User: What chemical problem does this site on a Saprospiraceae anti-sigma factor pose for a nanobody?

Target: MKNIDKQEELQKQVGMYFDQALDPQSKDEFLQKVNSDPQYQQAFQHEQLMRDHIKKMIHRPGDPSQLIQAIKNQIGKEGA

Starting nanobody: QVQLQESGGGLVQAGGSLRLSCAVSGSITSIINVDWYRQAPGKQRELVASLRSNGTTYYADSVKGRFTITRDNAKNTVYLQMNSLKPEDTAVYYCHALEVRTGGPFQLYRYWGQGTQVTVSS

In silico complex, binder last:
């Protein structure tokens, strides 16, 4: 179905955007779609939040948040 | 709304250094990245460097190892340190910011500075 193909292409474009793998013209076109198309907006927001959460948890080990510390405490008890 | 003001451009000899500044003012809490673009005469605007709010950086291949993007959160200013400059780095450099507001309807805003000229003589 064309809807499944569009969803796969959308997810590819969103991933490429955050990886800085879109050429400048394609990036501009993608951001225009994000600004006007709810499906692109949802995919953009979801990917941004996922990447921000993962990066924050991985790259700030000496600056623990309450959530990160709680997760580390729980994993340590189960893994040990 | 967000305003961007670039500074620090100028004339420099090849091999020299410049530091560009992009002062970000207005409501900045929803800015998710600040970027530097450049445009040489007769060429398309190209992404040079990007800094996301989570600290992730990106550099175009042509500037890797020579340019460094950083942020001073106390001054709400993003810097582009440009070392080992080459004549092909000559361009107008533009600061760009992307704001994404969430929690209600999704809203995306793009902001551009007016540009600062960098000229690298051989």
């Amino acid at each position: 179905m064309k809807n499944i193909d569009k969803q796969e292409e959308l997810q590819k474009q969103v991933g490429m955007y955050f990886d800085q793998a879109l050429d400048p013209q394609s990036k501009d076109e993608f951001l225009q779609k994000v600004n006007s198309d709810p499906q692109y907006q949802q995919a953009f927001q979801h990917e941004q939040l996922m990447r921000d959460h993962i990066k924050k948890m991985i790259h700030r080990p000496g600056d623990p948040s309450q959530l990160i510390q709680a997760i580390k405490n729980q994993i340590g008890k189960e893994g040990a | 709304q967000v305003q961007l003001q670039e500074s620090g451009g100028g004339l420099v000899q090849a091999g020299g250094s410049l530091r560009l500044s992009c002062a970000v003012s207005g409501s900045i809490t929803s800015i998710i990245n600040v970027d530097w673009y450049r445009q040489a005469p007769g060429k398309q605007r190209e992404l040079v460097a990007s800094l996301r709010s989570n600290g992730t950086t990106y550099y175009a291949d042509s500037v890797k190892g020579r340019f460094t993007i950083t942020r001073d959160n106390a001054k709400n200013t993003v810097y582009l340190q440009m070392n080992s400059l080459k004549p092909e780095d000559t361009a107008v450099y533009y600061c760009h910011a992307l704001e994404v507001r969430t929690g209600g309807p999704f809203q995306l805003y793009r902001y551009w500075g007016q540009g600062t000229q960098v000229t690298v003589s051989s």

Expert: The site is mostly helical and mixes aromatic and aliphatic side chains with amides and charges, so a binder has to cover greasy surface while leaving the neighbouring polar groups satisfied. Every structure and every effect on binding here comes from computation, not experiment. Numbering runs sequentially along each chain, not by an antibody scheme.

User: Each step mutates the baseline, the best nanobody so far. Is it a worse binder after F to W at position 106?

Expert: No, it is predicted to bind about the same. In CDR3, F106 rests against the target's V34, Q41 and Q45. The larger tryptophan cannot be placed reliably, so its contacts are unknown. The baseline keeps F106.

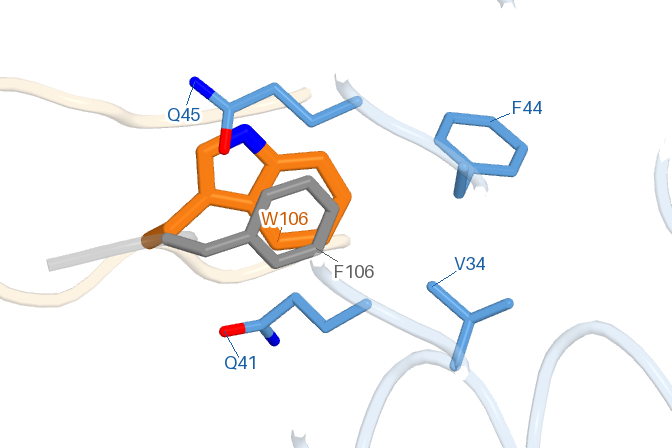
F to W at position 106 beside target V34, Q41, F44 and Q45, with the old side chain gray, the new one orange and target residues blue. Each close-up shows one of several predicted models, with close polar atoms joined by dashes; some don't hold up in repeat predictions, and the text doesn't count them.

User: Does binding survive V to S at position 100 intact?

Expert: Yes, and predicted binding improves. V100 in CDR3 touches target F44, whereas serine has no lasting partner. Elsewhere, binder S50 gains a hydrogen bond to target Q20, binder L98 meets target L31, and binder F106 trades contact with target V34 for a backbone hydrogen bond to Q41. The benefit may come from this resettling. S100 is carried forward.

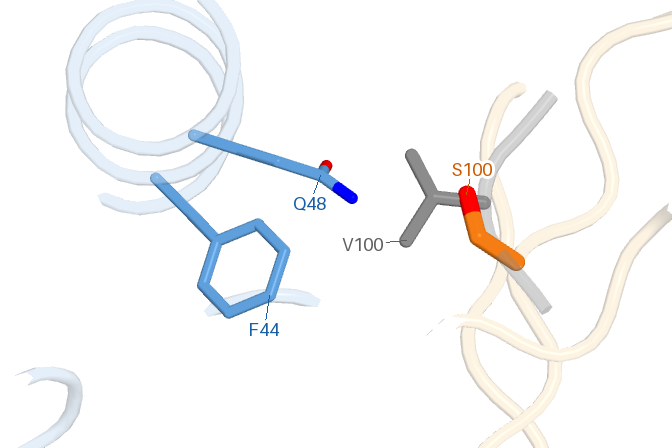
V to S at position 100, with target F44 and Q48.

User: True or false: Q to K at position 107 strengthens binding.

Expert: True, modelled binding improves. Both residues only graze target N35 from CDR3, so the contacts do not explain the gain. K107 joins the baseline.

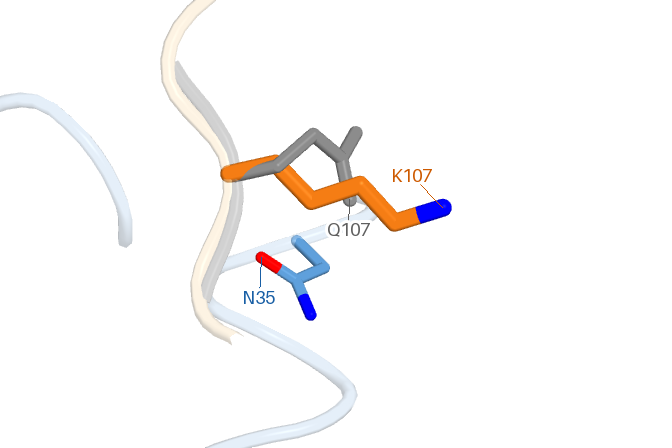
Q to K at position 107, with target N35.

User: Evaluate Y to N at position 58: better binder, worse binder, or equivalent?

Expert: A far worse binder, by prediction. Y58 in CDR2 lies against target Q20, and the mutant has no dependable pose. Asparagine probably cannot replace the broad face that a ring offers a glutamine. Y58 stays.

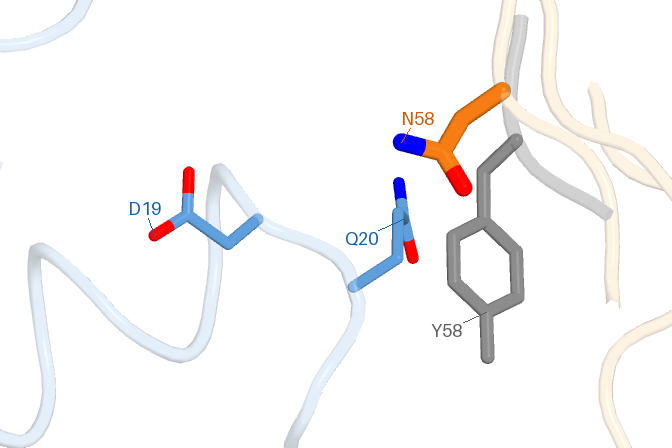
Y to N at position 58, with target D19 and Q20.

User: Is the nanobody a worse binder after N to D at position 33, S to A at 50, F to Y at 106 and L to Q at 108?

Expert: Yes, it is predicted to bind far worse, and its placement is uncertain. In the baseline, N33 has no stable contact, S50 hydrogen-bonds to target Q20, F106 covers target Q41, F44 and Q45, and L108 sits against target V34 and F44. Removing a bonding hydroxyl or adding polarity to greasy contacts could each hurt, but this step cannot separate them.

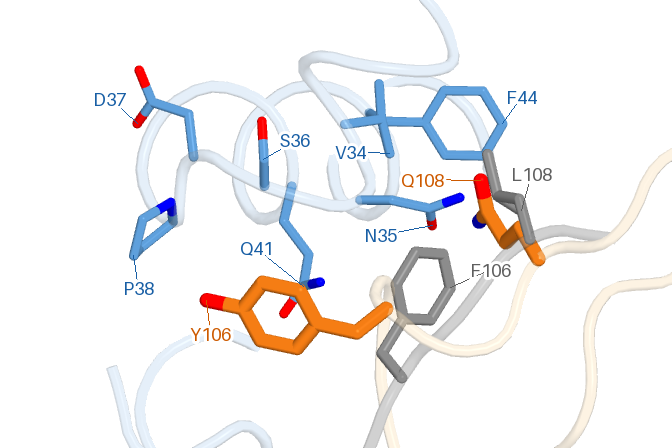
F to Y at position 106 and L to Q at 108, overlaid on the earlier pose near target V34, N35, Q41 and F44.

User: Does binding survive R to N at position 52, F to W at 106, K to P at 107 and R to A at 110?

Expert: No, predicted binding weakens sharply, with no trustworthy pose. The mutations remove R52, which hydrogen-bonds to the backbone of target Y17 and F18, and R110, which forms a salt bridge with target D28 and leans on L31. Proline may also distort CDR3. Tryptophan at 106 is neutral in the starting design, so suspicion falls more on the others.

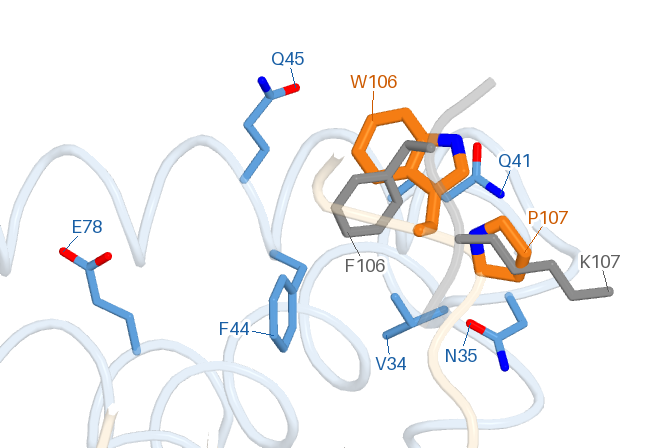
F to W at position 106 and K to P at 107, near target V34, N35, Q41, F44 and Q45.

User: True or false: R to H at position 52 strengthens binding.

Expert: False; computed binding gets weaker. Histidine in this CDR2 position touches target Y17 and F18 but lacks arginine's hydrogen bonds to their backbone. The nanobody shifts, exchanging partners at target K27 and losing the hydrogen bond from its N54 to target D52. The new contacts apparently do not cover the losses.

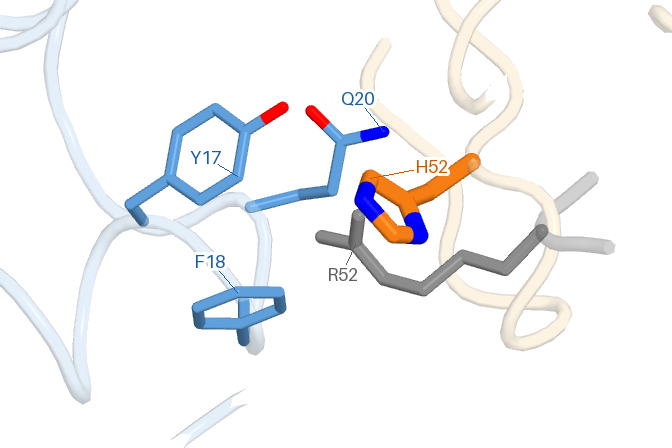
R to H at position 52, with target Y17, F18 and Q20.

User: Evaluate R to W at position 52: better, worse, or equivalent?

Expert: Worse, in the prediction. Tryptophan spans target Y17, F18 and Q20, but the backbone hydrogen bonds disappear and the pose moves. Its bulky rings may fit only by displacing the nanobody. The baseline is unchanged.

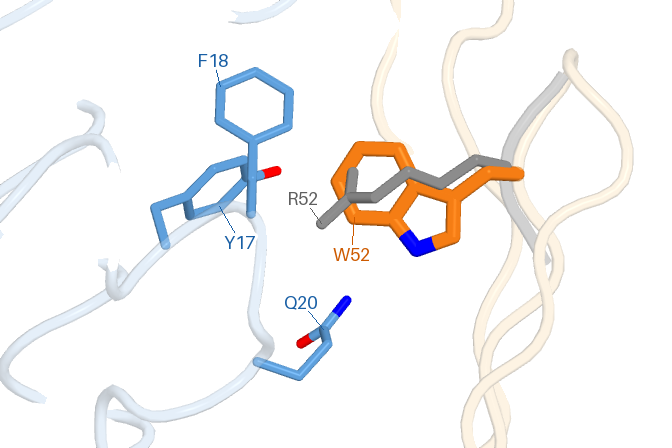
R to W at position 52, with target Y17, F18 and Q20.

User: Is binding worse than the baseline's after R to K at position 52 and Y to F at 58?

Expert: Yes, it is expected to be far worse, and no reliable pose emerges. Lysine keeps the charge but lacks arginine's forked hydrogen-bonding group, while phenylalanine drops the hydroxyl from the ring beside target Q20. Either conservative-looking mutation, or both, could be responsible.

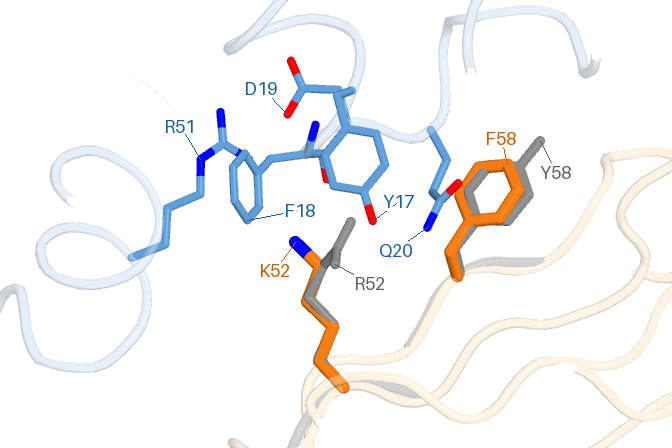
R to K at position 52 and Y to F at 58, overlaid on the earlier pose near target Y17, F18 and Q20.

User: Does binding survive I to Q at position 32 and R to V at 110 intact?

Expert: No, modelled binding weakens greatly, and the new contacts are uncertain. I32 in CDR1 gives target F44 a hydrophobic partner, a role that polar glutamine probably fills poorly. Valine cannot keep R110's salt bridge to target D28. Their shares of the loss are unknown.

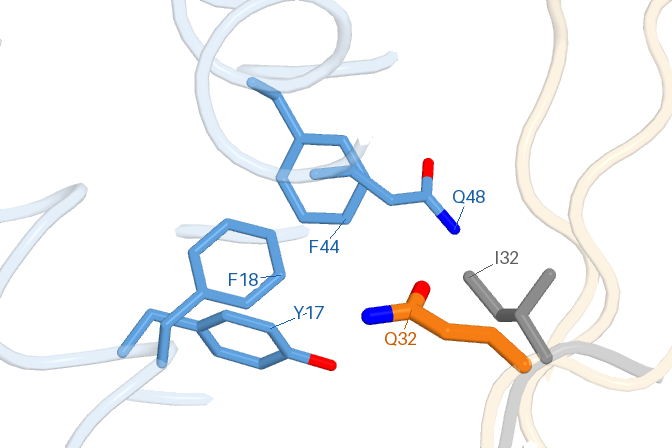
I to Q at position 32, with target Y17, F18, F44 and Q48.

User: True or false: combining I to F at position 32, D to N at 35, F to W at 106 and K to R at 107 strengthens binding.

Expert: False; predicted binding is much weaker, without a credible pose. Binder D35 and K107 only brush the target, while I32 and F106 both meet target F44. Enlarging both may crowd that ring, though no mutation is isolated here.

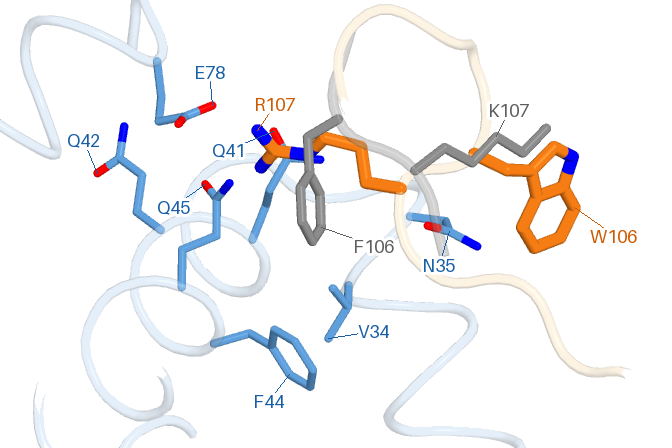
F to W at position 106 and K to R at 107, overlaid on the earlier pose near target N35, Q41, F44 and Q45.

User: Evaluate N to T at position 33, R to F at 52, Y to N at 58 and R to Q at 110: better, worse, or equivalent?

Expert: Far worse, as computed, with the pose unresolved. The nanobody gives up Y58's ring against target Q20 and R110's charge beside target D28. Asparagine at 58 is very costly alone, so this step says little about the other mutations.

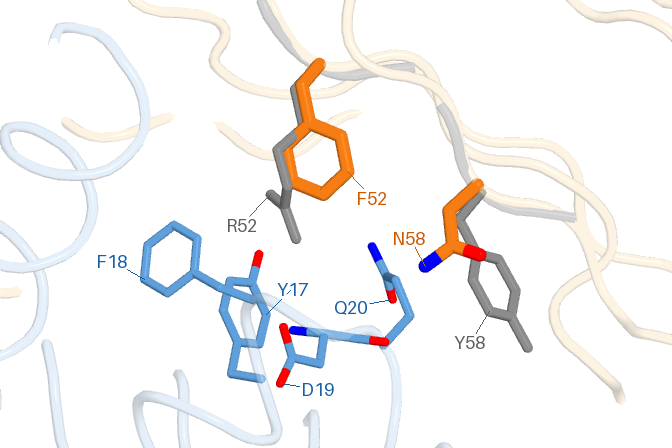
R to F at position 52 and Y to N at 58, overlaid on the earlier pose near target Y17, F18, D19 and Q20.

User: Is the nanobody a worse binder after I to T at position 28, R to F at 52, G to D at 55 and T to I at 57?

Expert: No, it is predicted to bind better. F52 gives up arginine's backbone hydrogen bonds and nestles against target Y17, F18 and Q20. Binder D55 grazes target K55, while positions 28 and 57 still lack stable contacts. Binder N33 gains a hydrogen bond to target Y17, binder L98 reaches that same residue, and binder N54 meets target K55, although S50 loses its bond to target Q20. Aromatic packing plausibly helps, but the credit belongs to the group, and all four enter the baseline.

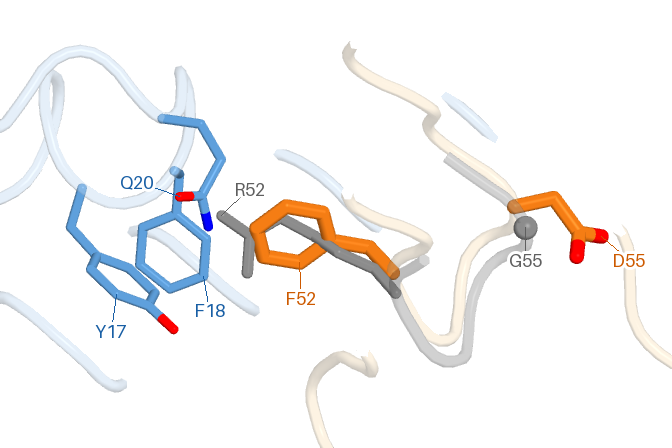
R to F at position 52 and G to D at 55, with target Y17, F18 and Q20.

User: Does binding survive F to L at position 52 intact?

Expert: No, predicted binding falls steeply. Leucine still reaches target Y17, F18 and Q20, but the nanobody moves. Despite new contacts, including a salt bridge from its D35 to target K27, its N33 and Y37 lose their hydrogen bonds to target Y17 and K27. Shape seems to matter here beyond greasiness.

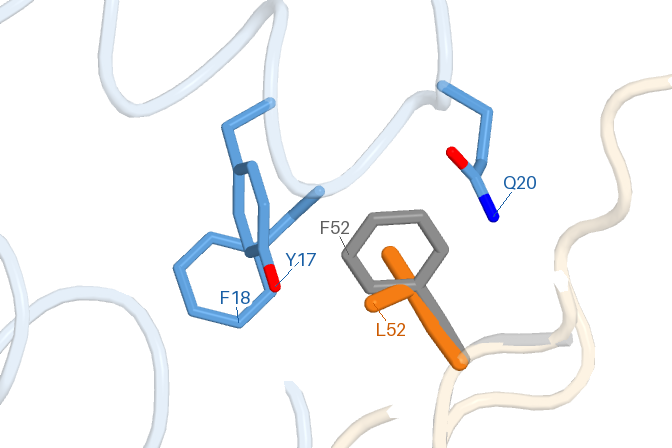
F to L at position 52, with the old binder overlaid on the new pose near target Y17, F18 and Q20.

User: True or false: D to Y at position 55 strengthens binding.

Expert: False; modelled binding gets far weaker. Either residue only skims target K55, so direct contacts leave this unexplained. Lost attraction to that lysine, or strain from a bulky residue in CDR2, is possible. D55 stays.

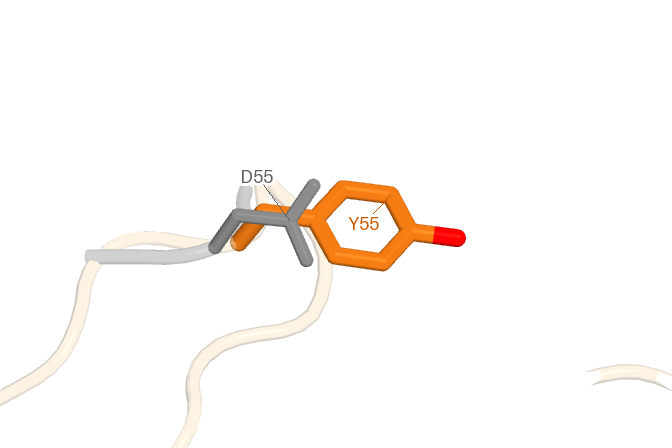
D to Y at position 55, with no target residue near enough to draw.

User: Evaluate F to K at position 52: better, worse, or equivalent?

Expert: A much worse binder, by prediction. Lysine hardly reaches target F18 and Q20 and leaves Y17 altogether. Binder N33 and L98 also lose target Y17, and binder S50 loses target Q20. A flexible charged chain appears unable to support this cluster as the phenyl ring does.

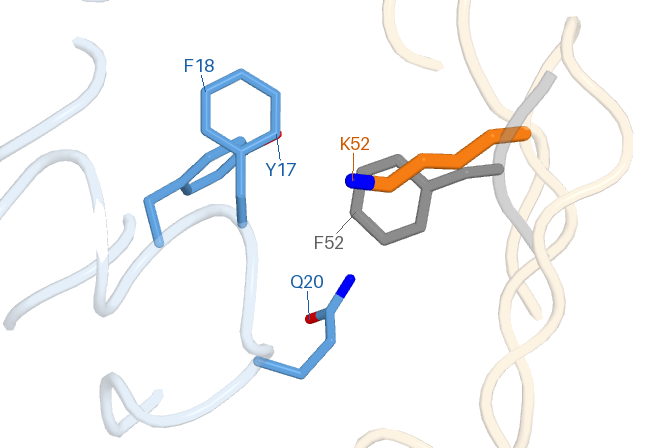
F to K at position 52, with target Y17, F18 and Q20.

User: Is binding worse than the baseline's after L to G at position 108?

Expert: Yes, it is expected to be far worse, with no settled pose. L108 fits against target V34 and F44 and makes a backbone hydrogen bond to target N35. Glycine removes the hydrophobic side chain and probably loosens CDR3.

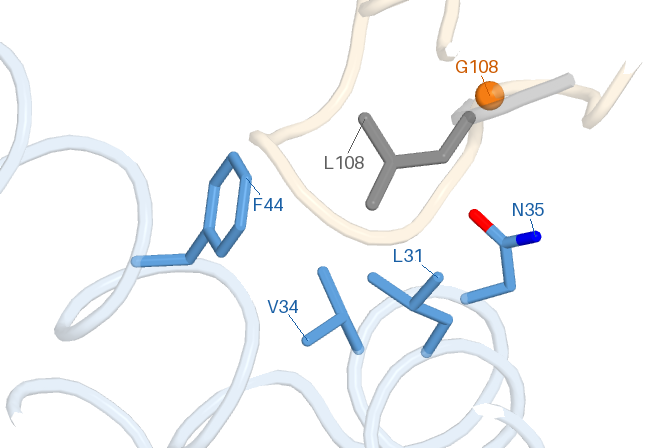
L to G at position 108, overlaid on the earlier pose near target L31, V34, N35 and F44.

User: Does binding survive S to G at position 30 and E to Q at 99 intact?

Expert: Yes, and computed binding improves. Neither position, in CDR1 and CDR3 respectively, holds a steady target contact before or after. In CDR2, however, N54 swaps packing against target K55 for a backbone hydrogen bond, and T56 also bonds to that lysine. The effect looks indirect and cannot be assigned to either mutation. Both are kept.

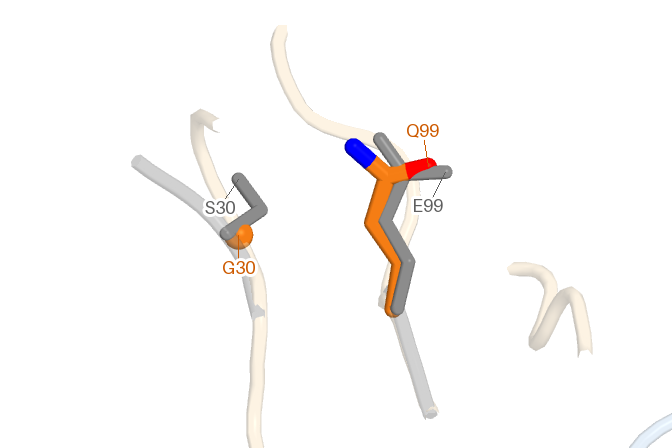
S to G at position 30 and E to Q at 99, with no target residue near enough to draw.

User: True or false: Y to L at position 58 strengthens binding.

Expert: False; predicted binding gets far weaker, and the mutant cannot be positioned with confidence. Neither greasy leucine nor polar asparagine replaces Y58 against target Q20, suggesting that tyrosine's ring, its hydroxyl or both matter.

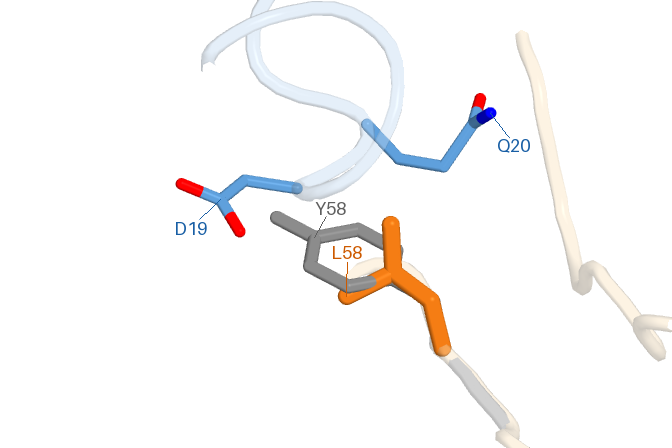
Y to L at position 58, overlaid on the earlier pose near target D19 and Q20.

User: Which design comes out best?

Expert: The current baseline, carrying T28, G30, F52, D55, I57, Q99, S100 and K107. It is predicted to bind far better than the start, with a confidently modelled interface.

Its sequence: QVQLQESGGGLVQAGGSLRLSCAVSGSTTGIINVDWYRQAPGKQRELVASLFSNDTIYYADSVKGRFTITRDNAKNTVYLQMNSLKPEDTAVYYCHALQSRTGGPFKLYRYWGQGTQVTVSS

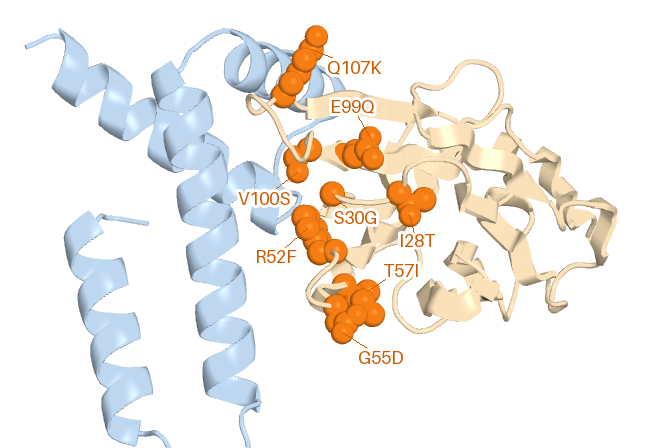
The final complex, with the target pale blue, the binder pale orange and side chains that differ from the start as orange spheres.

User: What does this target want from a binder?

Expert: The predictions favor two packed patches with polar contacts around them. At target Y17, F18 and Q20, they favor phenylalanine at binder position 52, in the company of the mutations it arrives with, and tyrosine at 58, supported by the binder's N33 and L98. Around target V34 and F44, they favor hydrophobic side chains at binder positions 32 and 108 and an aromatic one at 106.

Around those patches, the favored design pairs binder R110 with target D28, framework Y37 with target K27, and binder N54 and T56 with target K55, although no step tests these alone. Serine at 100 and lysine at 107 each improve predicted binding with little direct contact.

The predictions argue against histidine, tryptophan, leucine or lysine at 52, tyrosine at 55, asparagine or leucine at 58, and glycine at 108.